The target is the DUF2922 domain-containing protein from Clostridiaceae, possibly a single domain of it.

Target sequence: MNQRLELNFVKTDGAGARISLPNPDTSLEAEAVQNAMEAMIATDVFAPGGVALAAAQSARIVTTEITELDFEV

Starting nanobody binder, numbered sequentially along the chain: QVQLQESGGGLVQAGGSLRLSCAASGIDIGYQVMAWYRQTPGKQRERIAIIFFLNLTDYVDSVKGRFTISRDDAKNTMYLQMNSLIPEDTAVYYCNLLIVTPSYGREFWGRGTQVTVSS

Computed backbone of the complex, before any changes:
Amino acid sequence: MNQRLELNFVKTDGAGARISLPNPDTSLEAEAVQNAMEAMIATDVFAPGGVALAAAQSARIVTTEITELDFEV
Amino acid sequence: QVQLQESGGGLVQAGGSLRLSCAASGIDIGYQVMAWYRQTPGKQRERIAIIFFLNLTDYVDSVKGRFTISRDDAKNTMYLQMNSLIPEDTAVYYCNLLIVTPSYGREFWGRGTQVTVSS
Repeated sequence: MNQRLELNFVKTDGAGARISLPNPDTSLEAEAVQNAMEAMIATDVFAPGGVALAAAQSARIVTTEITELDFEV
Repeated sequence: QVQLQESGGGLVQAGGSLRLSCAASGIDIGYQVMAWYRQTPGKQRERIAIIFFLNLTDYVDSVKGRFTISRDDAKNTMYLQMNSLIPEDTAVYYCNLLIVTPSYGREFWGRGTQVTVSS
């Protein structure tokens, strides 16, 4: 089972930006994620396409399940 | 009473390595944003490495591949492993901790530790 943490932001020009992190901690709480996103905005470390992040929009954990179908080739 | 104390600086030959430590007291560094800055005389202090939750990190181009930021939550200490040092890395290195919530932010700084790289 593969998990990713997707962080969605609004940039200063109003466009959306998504930053994805692999293998999130199993005990990750929503408040900790929100505070981390605020820190990413405040530090201005991430500027996708050269445009700074303005606000945290949402965050989600995406889980992908792959079931291999058994057939001869 | 948050305090940050850098250690591990000193004189090293070009091509050598140093490991800087930043010990924190008065605050648990778990999930906090921390960074290393450096400053040479006559220039502005520059952030060179930053670490977020889930060990998300970023580096300025001049140190990528040579420097590694990390932390040990059990020892409440952040590290900077500095490899393949060059004379241009000579600077005072500062530890930084940033607390940010939706409603406020605060920064804490160490006193700095000198790193001198001789040719």

All structures here are computer models, and the effects on binding are predicted by scoring their interfaces, not measured.

The binder's F53, in CDR2, lies against the target's L5, L21, L28, V33 and A36. What does F53P do? Predicted binding is weaker than for the starting design, which remains the current lead. No reliable bound arrangement emerges. Proline probably reaches too little of this hydrophobic pocket, and its rigid backbone may also distort the loop.

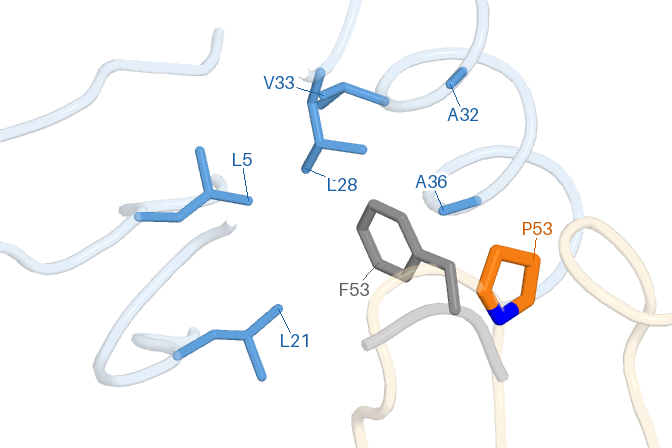
F53P is shown with target L5, L21, L28, V33 and A36, with the old side chain gray, the new one orange and target residues blue. Each close-up shows one of several predicted models, with close polar atoms joined by dashes; the text counts only contacts that most of the models share.

The binder's G30, in CDR1, has no consistent contact with the target. How does G30R fare? It outperforms the starting design in silico and becomes the current lead. R30 only grazes the target's D25, but placing a positive charge near that acidic loop residue plausibly adds electrostatic attraction.

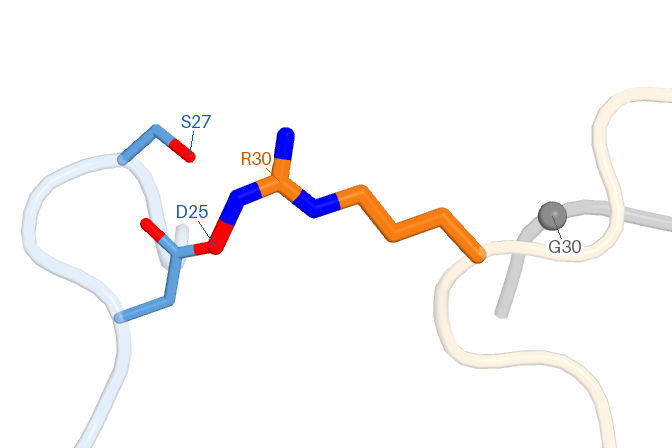
G30R is shown with target D25 and S27.

In CDR2, the binder's L56 rests on the target's L21, M40 and F46. What follows from L56I? Predicted affinity is much lower, and the current lead keeps leucine. The model cannot place this binder with confidence. Isoleucine is just as large and similarly hydrophobic, but it branches closer to the backbone, so shape probably matters here.

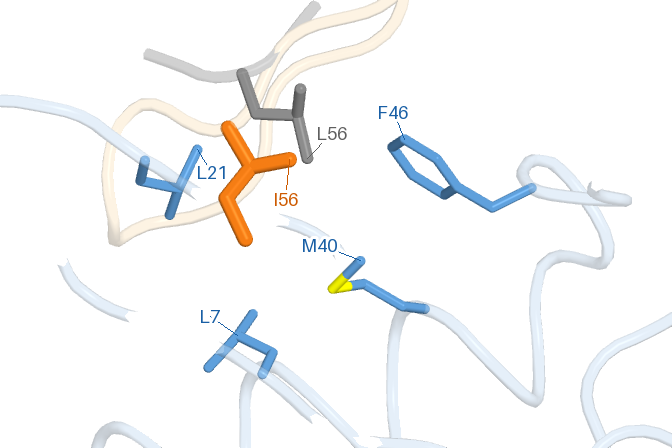
L56I is shown with target L7, L21, M40 and F46.

The binder's V33, in CDR1, touches A39 on the target's helix. What is the effect of V33T? The design scores far above the current lead and replaces it, carrying G30R+V33T forward. T33 still touches A39, while the binder's Y31 gains close contact with the target's D25. Threonine keeps valine's shape but exchanges a methyl for a hydroxyl, which may suit a partly exposed site or help CDR1 settle. The contacts alone do not explain so large a gain.

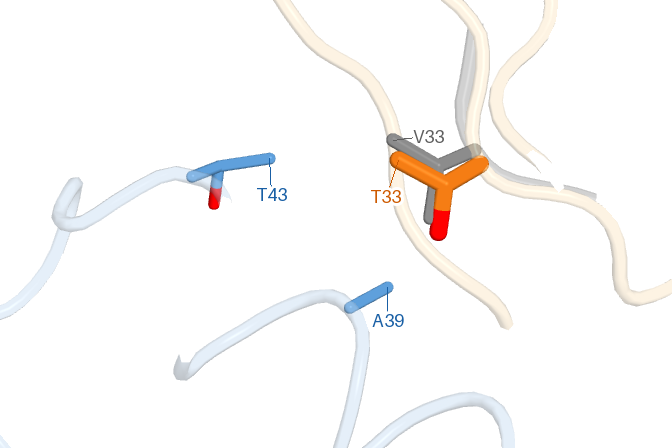
V33T is shown with target A39 and T43.

How does L56W affect the binder, given that L56 meets the target's L21, M40 and F46? It underperforms the current lead in silico and is set aside. W56 retains L21 and F46 and reaches V45, but loses M40. The broad indole ring seems to spread across the patch without fitting it as closely as leucine does.

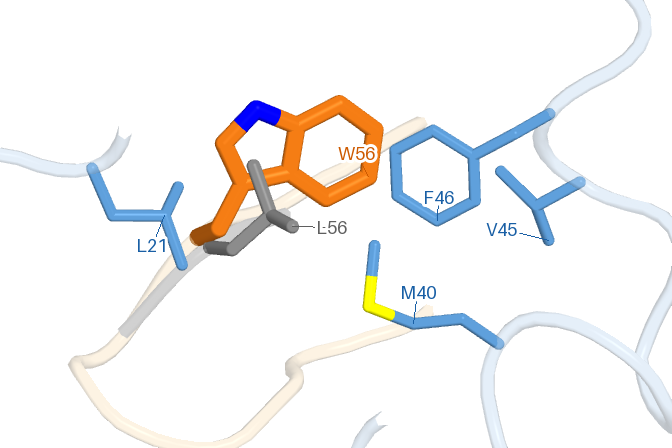
L56W is shown with target L21, M40, V45 and F46.

In the current lead, the binder's F53 contacts the target's L5, L7, L21, L28, V33 and A36. What comes of F53Y? Predicted binding is about the same, and F53 is retained. Y53 hydrogen-bonds to the backbone of target E29 and lies against A32 and V33, giving up the leucines and A36. The binder's Y31 trades target D25 and S27 for E29, while binder F52 picks up target A39 and binder L54 picks up target L28. The interface appears to rearrange around the hydroxyl, with gains and losses roughly cancelling.

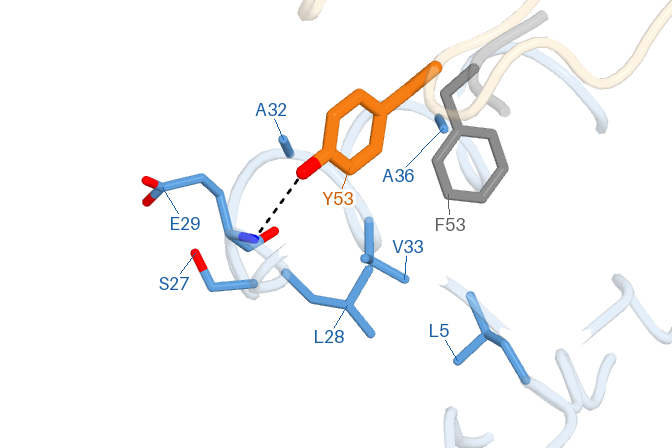
F53Y is shown with target L5, L28, E29, A32, V33 and A36.

The binder's L56 covers the target's L21, M40 and F46. Where does L56P leave the design? It scores far below the current lead and is dropped. P56 touches only L21, and a new contact between binder F52 and target T43 does not compensate. Proline is probably too short to reach M40 and F46, and it may strain the CDR2 backbone.

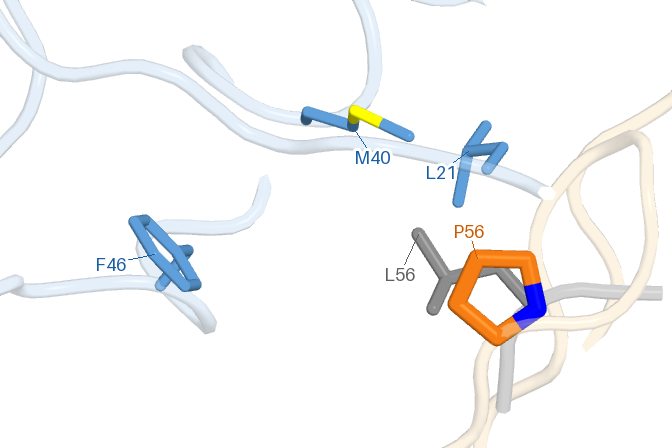
L56P is shown with target L21, M40 and F46.

What happens with F53W, where the binder's phenyl ring sits among the target's L5, L7, L21, L28, V33 and A36? The change is predicted to be very harmful and is not kept. W53 loses the strand residues L7 and L21 while holding the rest. The binder's Y31 also loses its packing against target D25 and its hydrogen bond to S27. The larger ring likely cannot sit as deeply, which would displace neighbouring CDR1.

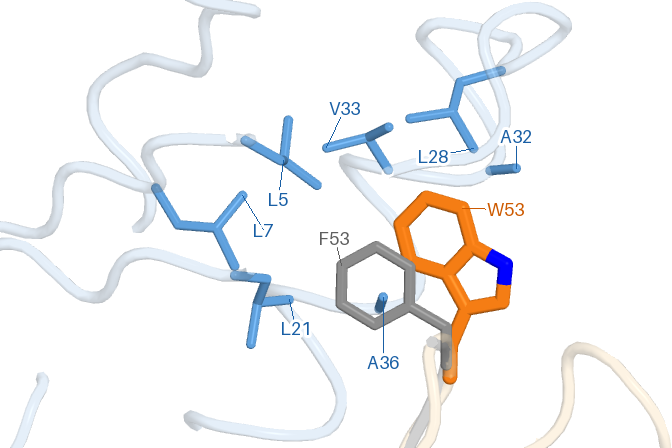
F53W is shown with target L5, L7, L21, L28, V33 and A36.

The binder's F52, also in CDR2, presses against the target's M40, V45 and F46. What does F52Y bring? Predicted binding is much weaker, so the current lead stands. Y52 preserves those contacts and adds a hydrogen bond to target T43, which the binder's R47 now also leans against. The contacts do not account for the loss. One possibility is that burying a hydroxyl in this snug, oily site costs more than the hydrogen bond returns.

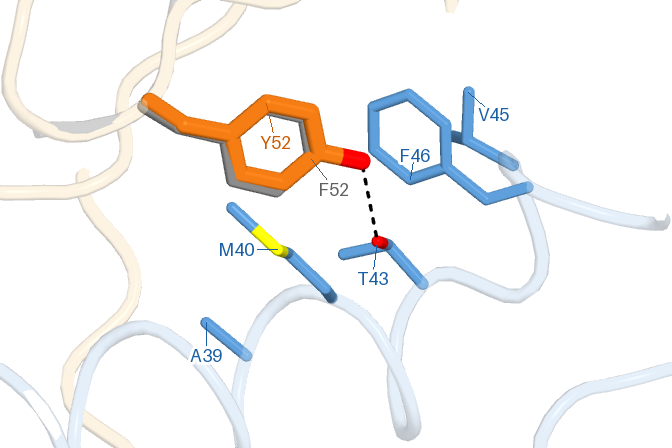
F52Y is shown with target M40, T43, V45 and F46.

In CDR1, the binder's Y31 hydrogen-bonds to the target's D25 and S27 and lies against D25, L28 and A32. How does Y31R compare? Its predicted affinity is lower than the current lead's, and tyrosine stays. R31 forms a salt bridge with D25, hydrogen-bonds to the side chain and backbone of S27, and still touches L28. It no longer rests on D25 or A32, however, which suggests that the flat ring offers more here than an added charge pair.

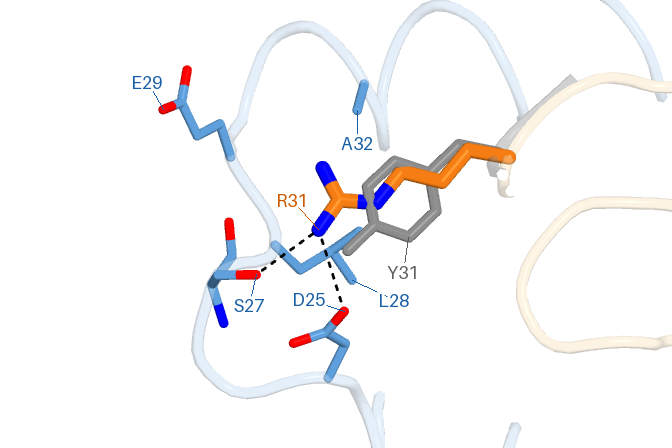
Y31R is shown with target D25, S27, L28 and A32.

The binder's F52 spans the target's M40, V45 and F46. What is the result of F52I? The design underperforms in silico, leaving the current lead in place. I52 keeps M40 and F46 but loses V45. Nearby, binder F53 gains target M40 and loses L7, binder Y31 loses its hydrogen bond to target S27, and binder T33 leaves target A39. A smaller side chain seems to let the binder shift, disturbing contacts well beyond the changed position.

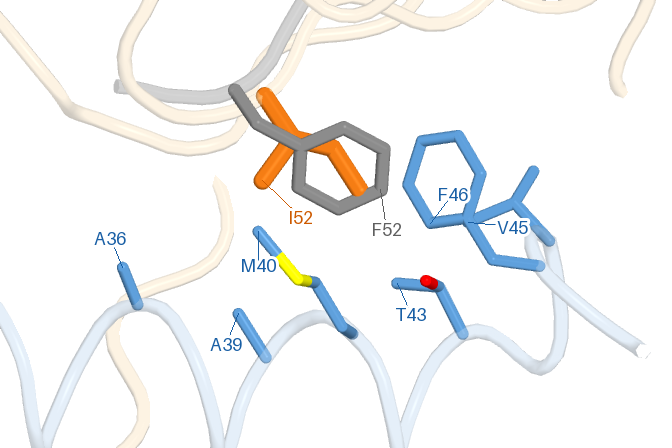
F52I is shown with target M40, V45 and F46.

The binder's T33 sits against the target's A39. What does T33I do to the design? It scores far below the current lead, which keeps threonine. No dependable binding geometry is found, so there are no new contacts to inspect. With threonine ahead of valine and isoleucine far behind threonine, this position appears to prefer a small, somewhat polar side chain to added hydrophobic bulk.

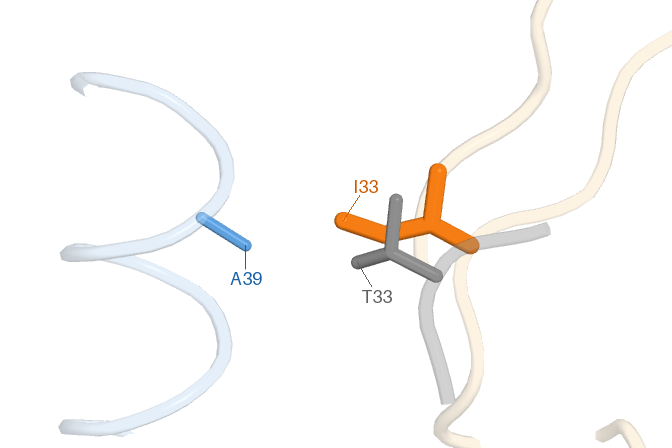
T33I is shown with target A39.

How does the binder respond to F52L, at the ring that meets the target's M40, V45 and F46? Predicted affinity is much lower, and the change is discarded. L52 holds M40 and V45 but misses F46. The binder's L56 also loses target M40, and its Y31 no longer rests on target D25. Leucine presumably cannot reproduce the ring's reach and flat face, though the contacts do not settle why it fares worse than isoleucine.

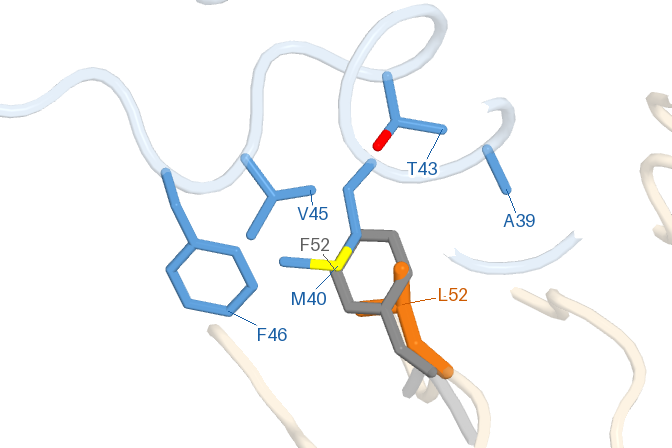
F52L is shown with target M40, V45 and F46.

The binder's I50, in CDR2, contacts the target's T43 and V45. What follows from I50F? The change is predicted to be harmful and is not carried forward. F50 touches the same residues, while binder F52 gains target T43 and binder L56 loses target M40. The extra bulk may nudge its CDR2 neighbours out of their preferred positions without reaching any new surface itself.

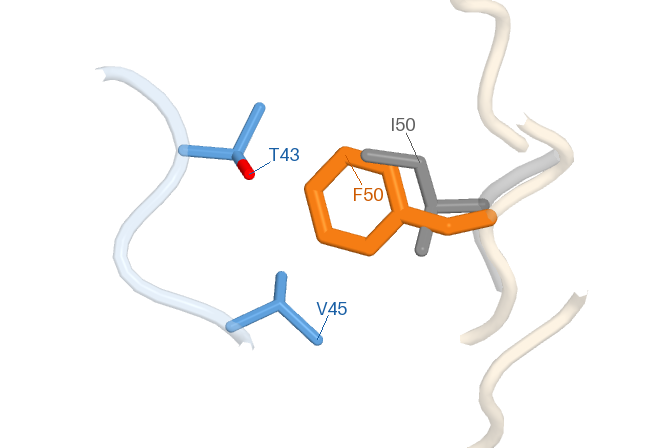
I50F is shown with target T43 and V45.

What is the effect of F52T, given the binder's F52 contacts with target M40, V45 and F46? Predicted binding is far weaker than for the current lead, so F52 remains. The modelling yields no trustworthy complex. Threonine is short and polar, and it would probably leave much of this hydrophobic patch uncovered.

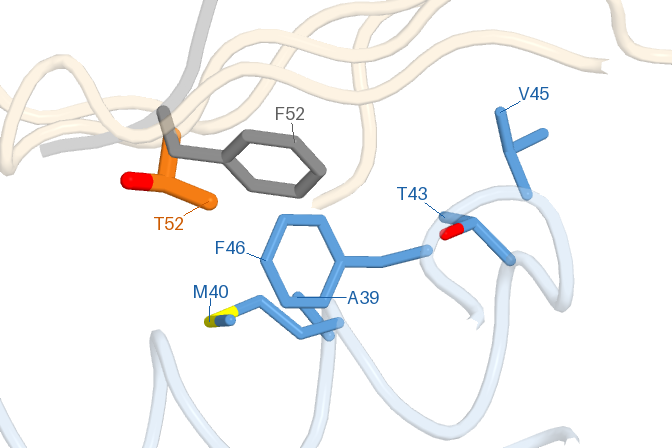
F52T is shown with target M40, V45 and F46.

The binder's F52 lies on the target's M40, V45 and F46. How does F52M fare? It underperforms by a wide margin in silico, and the current lead is unchanged. M52 touches A39, M40 and V45 but not F46. The binder's T33 loses target A39, its L56 loses target M40, and its Y31 loses the hydrogen bond to target S27. A flexible chain seems a poor substitute for a rigid ring that may also brace the surrounding contacts.

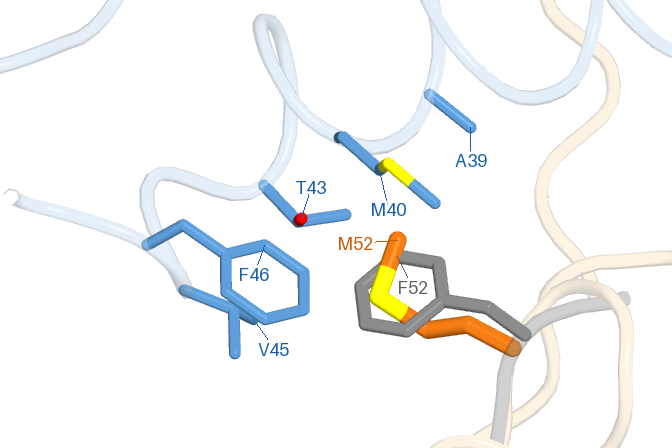
F52M is shown with target A39, M40, V45 and F46.

The binder's I50 rests against the target's T43 and V45. What comes of I50N? The design scores below the current lead and is not adopted. N50 only brushes those residues, although binder F52 gains contact with target T43. A polar amide is likely a poor partner for their methyl groups. Together with I50F, this points to a preference for a medium-sized aliphatic side chain.

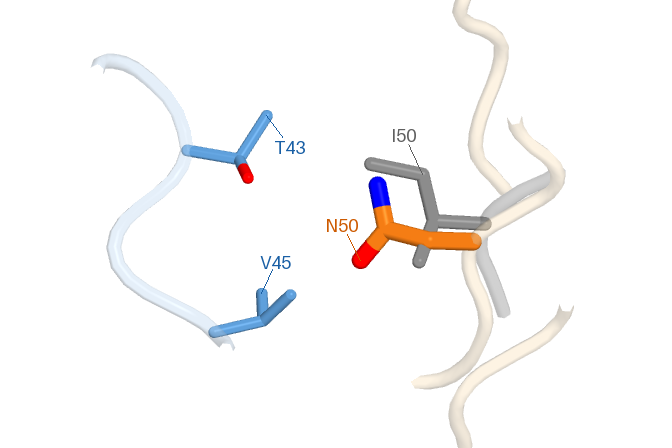
I50N is shown with target T43 and V45.

The best design overall carries G30R+V33T, and its predicted binding is much stronger than that of the starting nanobody. Its interface is modelled with moderate confidence, and in that model the binder's R30 forms a salt bridge with the target's D25.

Final sequence: QVQLQESGGGLVQAGGSLRLSCAASGIDIRYQTMAWYRQTPGKQRERIAIIFFLNLTDYVDSVKGRFTISRDDAKNTMYLQMNSLIPEDTAVYYCNLLIVTPSYGREFWGRGTQVTVSS

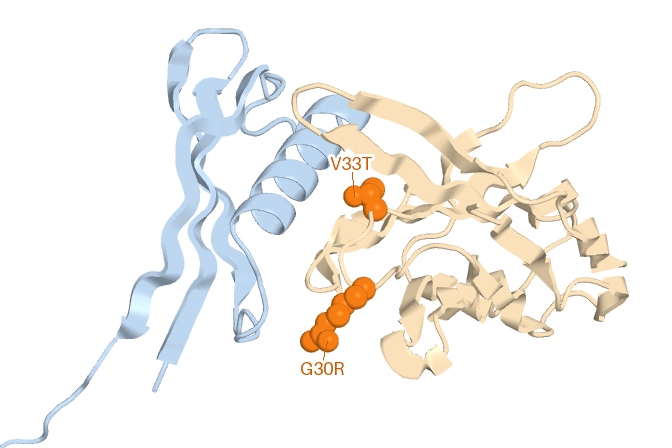
The whole final complex is shown with the target pale blue, the binder pale orange and the changed side chains, R30 and T33, as orange spheres.

For this target, the predictions favor a closely fitted hydrophobic CDR2. Binder position 52 prefers phenylalanine over every alternative tried against target M40, V45 and F46. Position 53 takes phenylalanine in the pocket lined by target L5, L7, L21, L28, V33 and A36, with tyrosine about equal in a different arrangement. Position 56 prefers leucine against target L21, M40 and F46, and position 50 prefers isoleucine against target T43 and V45.

In CDR1, the predictions favor more polar side chains: arginine at binder position 30 near target D25, tyrosine at 31 against target D25, S27, L28 and A32, and a small threonine at 33 beside target A39. The binder's R47, L54, D58 and CDR3 residues V100, T101 and P102 also contact the target, but their preferences are untested.

The predictions argue against proline or tryptophan at binder positions 53 and 56, isoleucine at 33 or 56, a hydroxyl or a non-aromatic side chain at 52, and a bulky ring or polar amide at 50. An added hydrogen bond or salt bridge is not enough in these models when it comes at the expense of a good fit.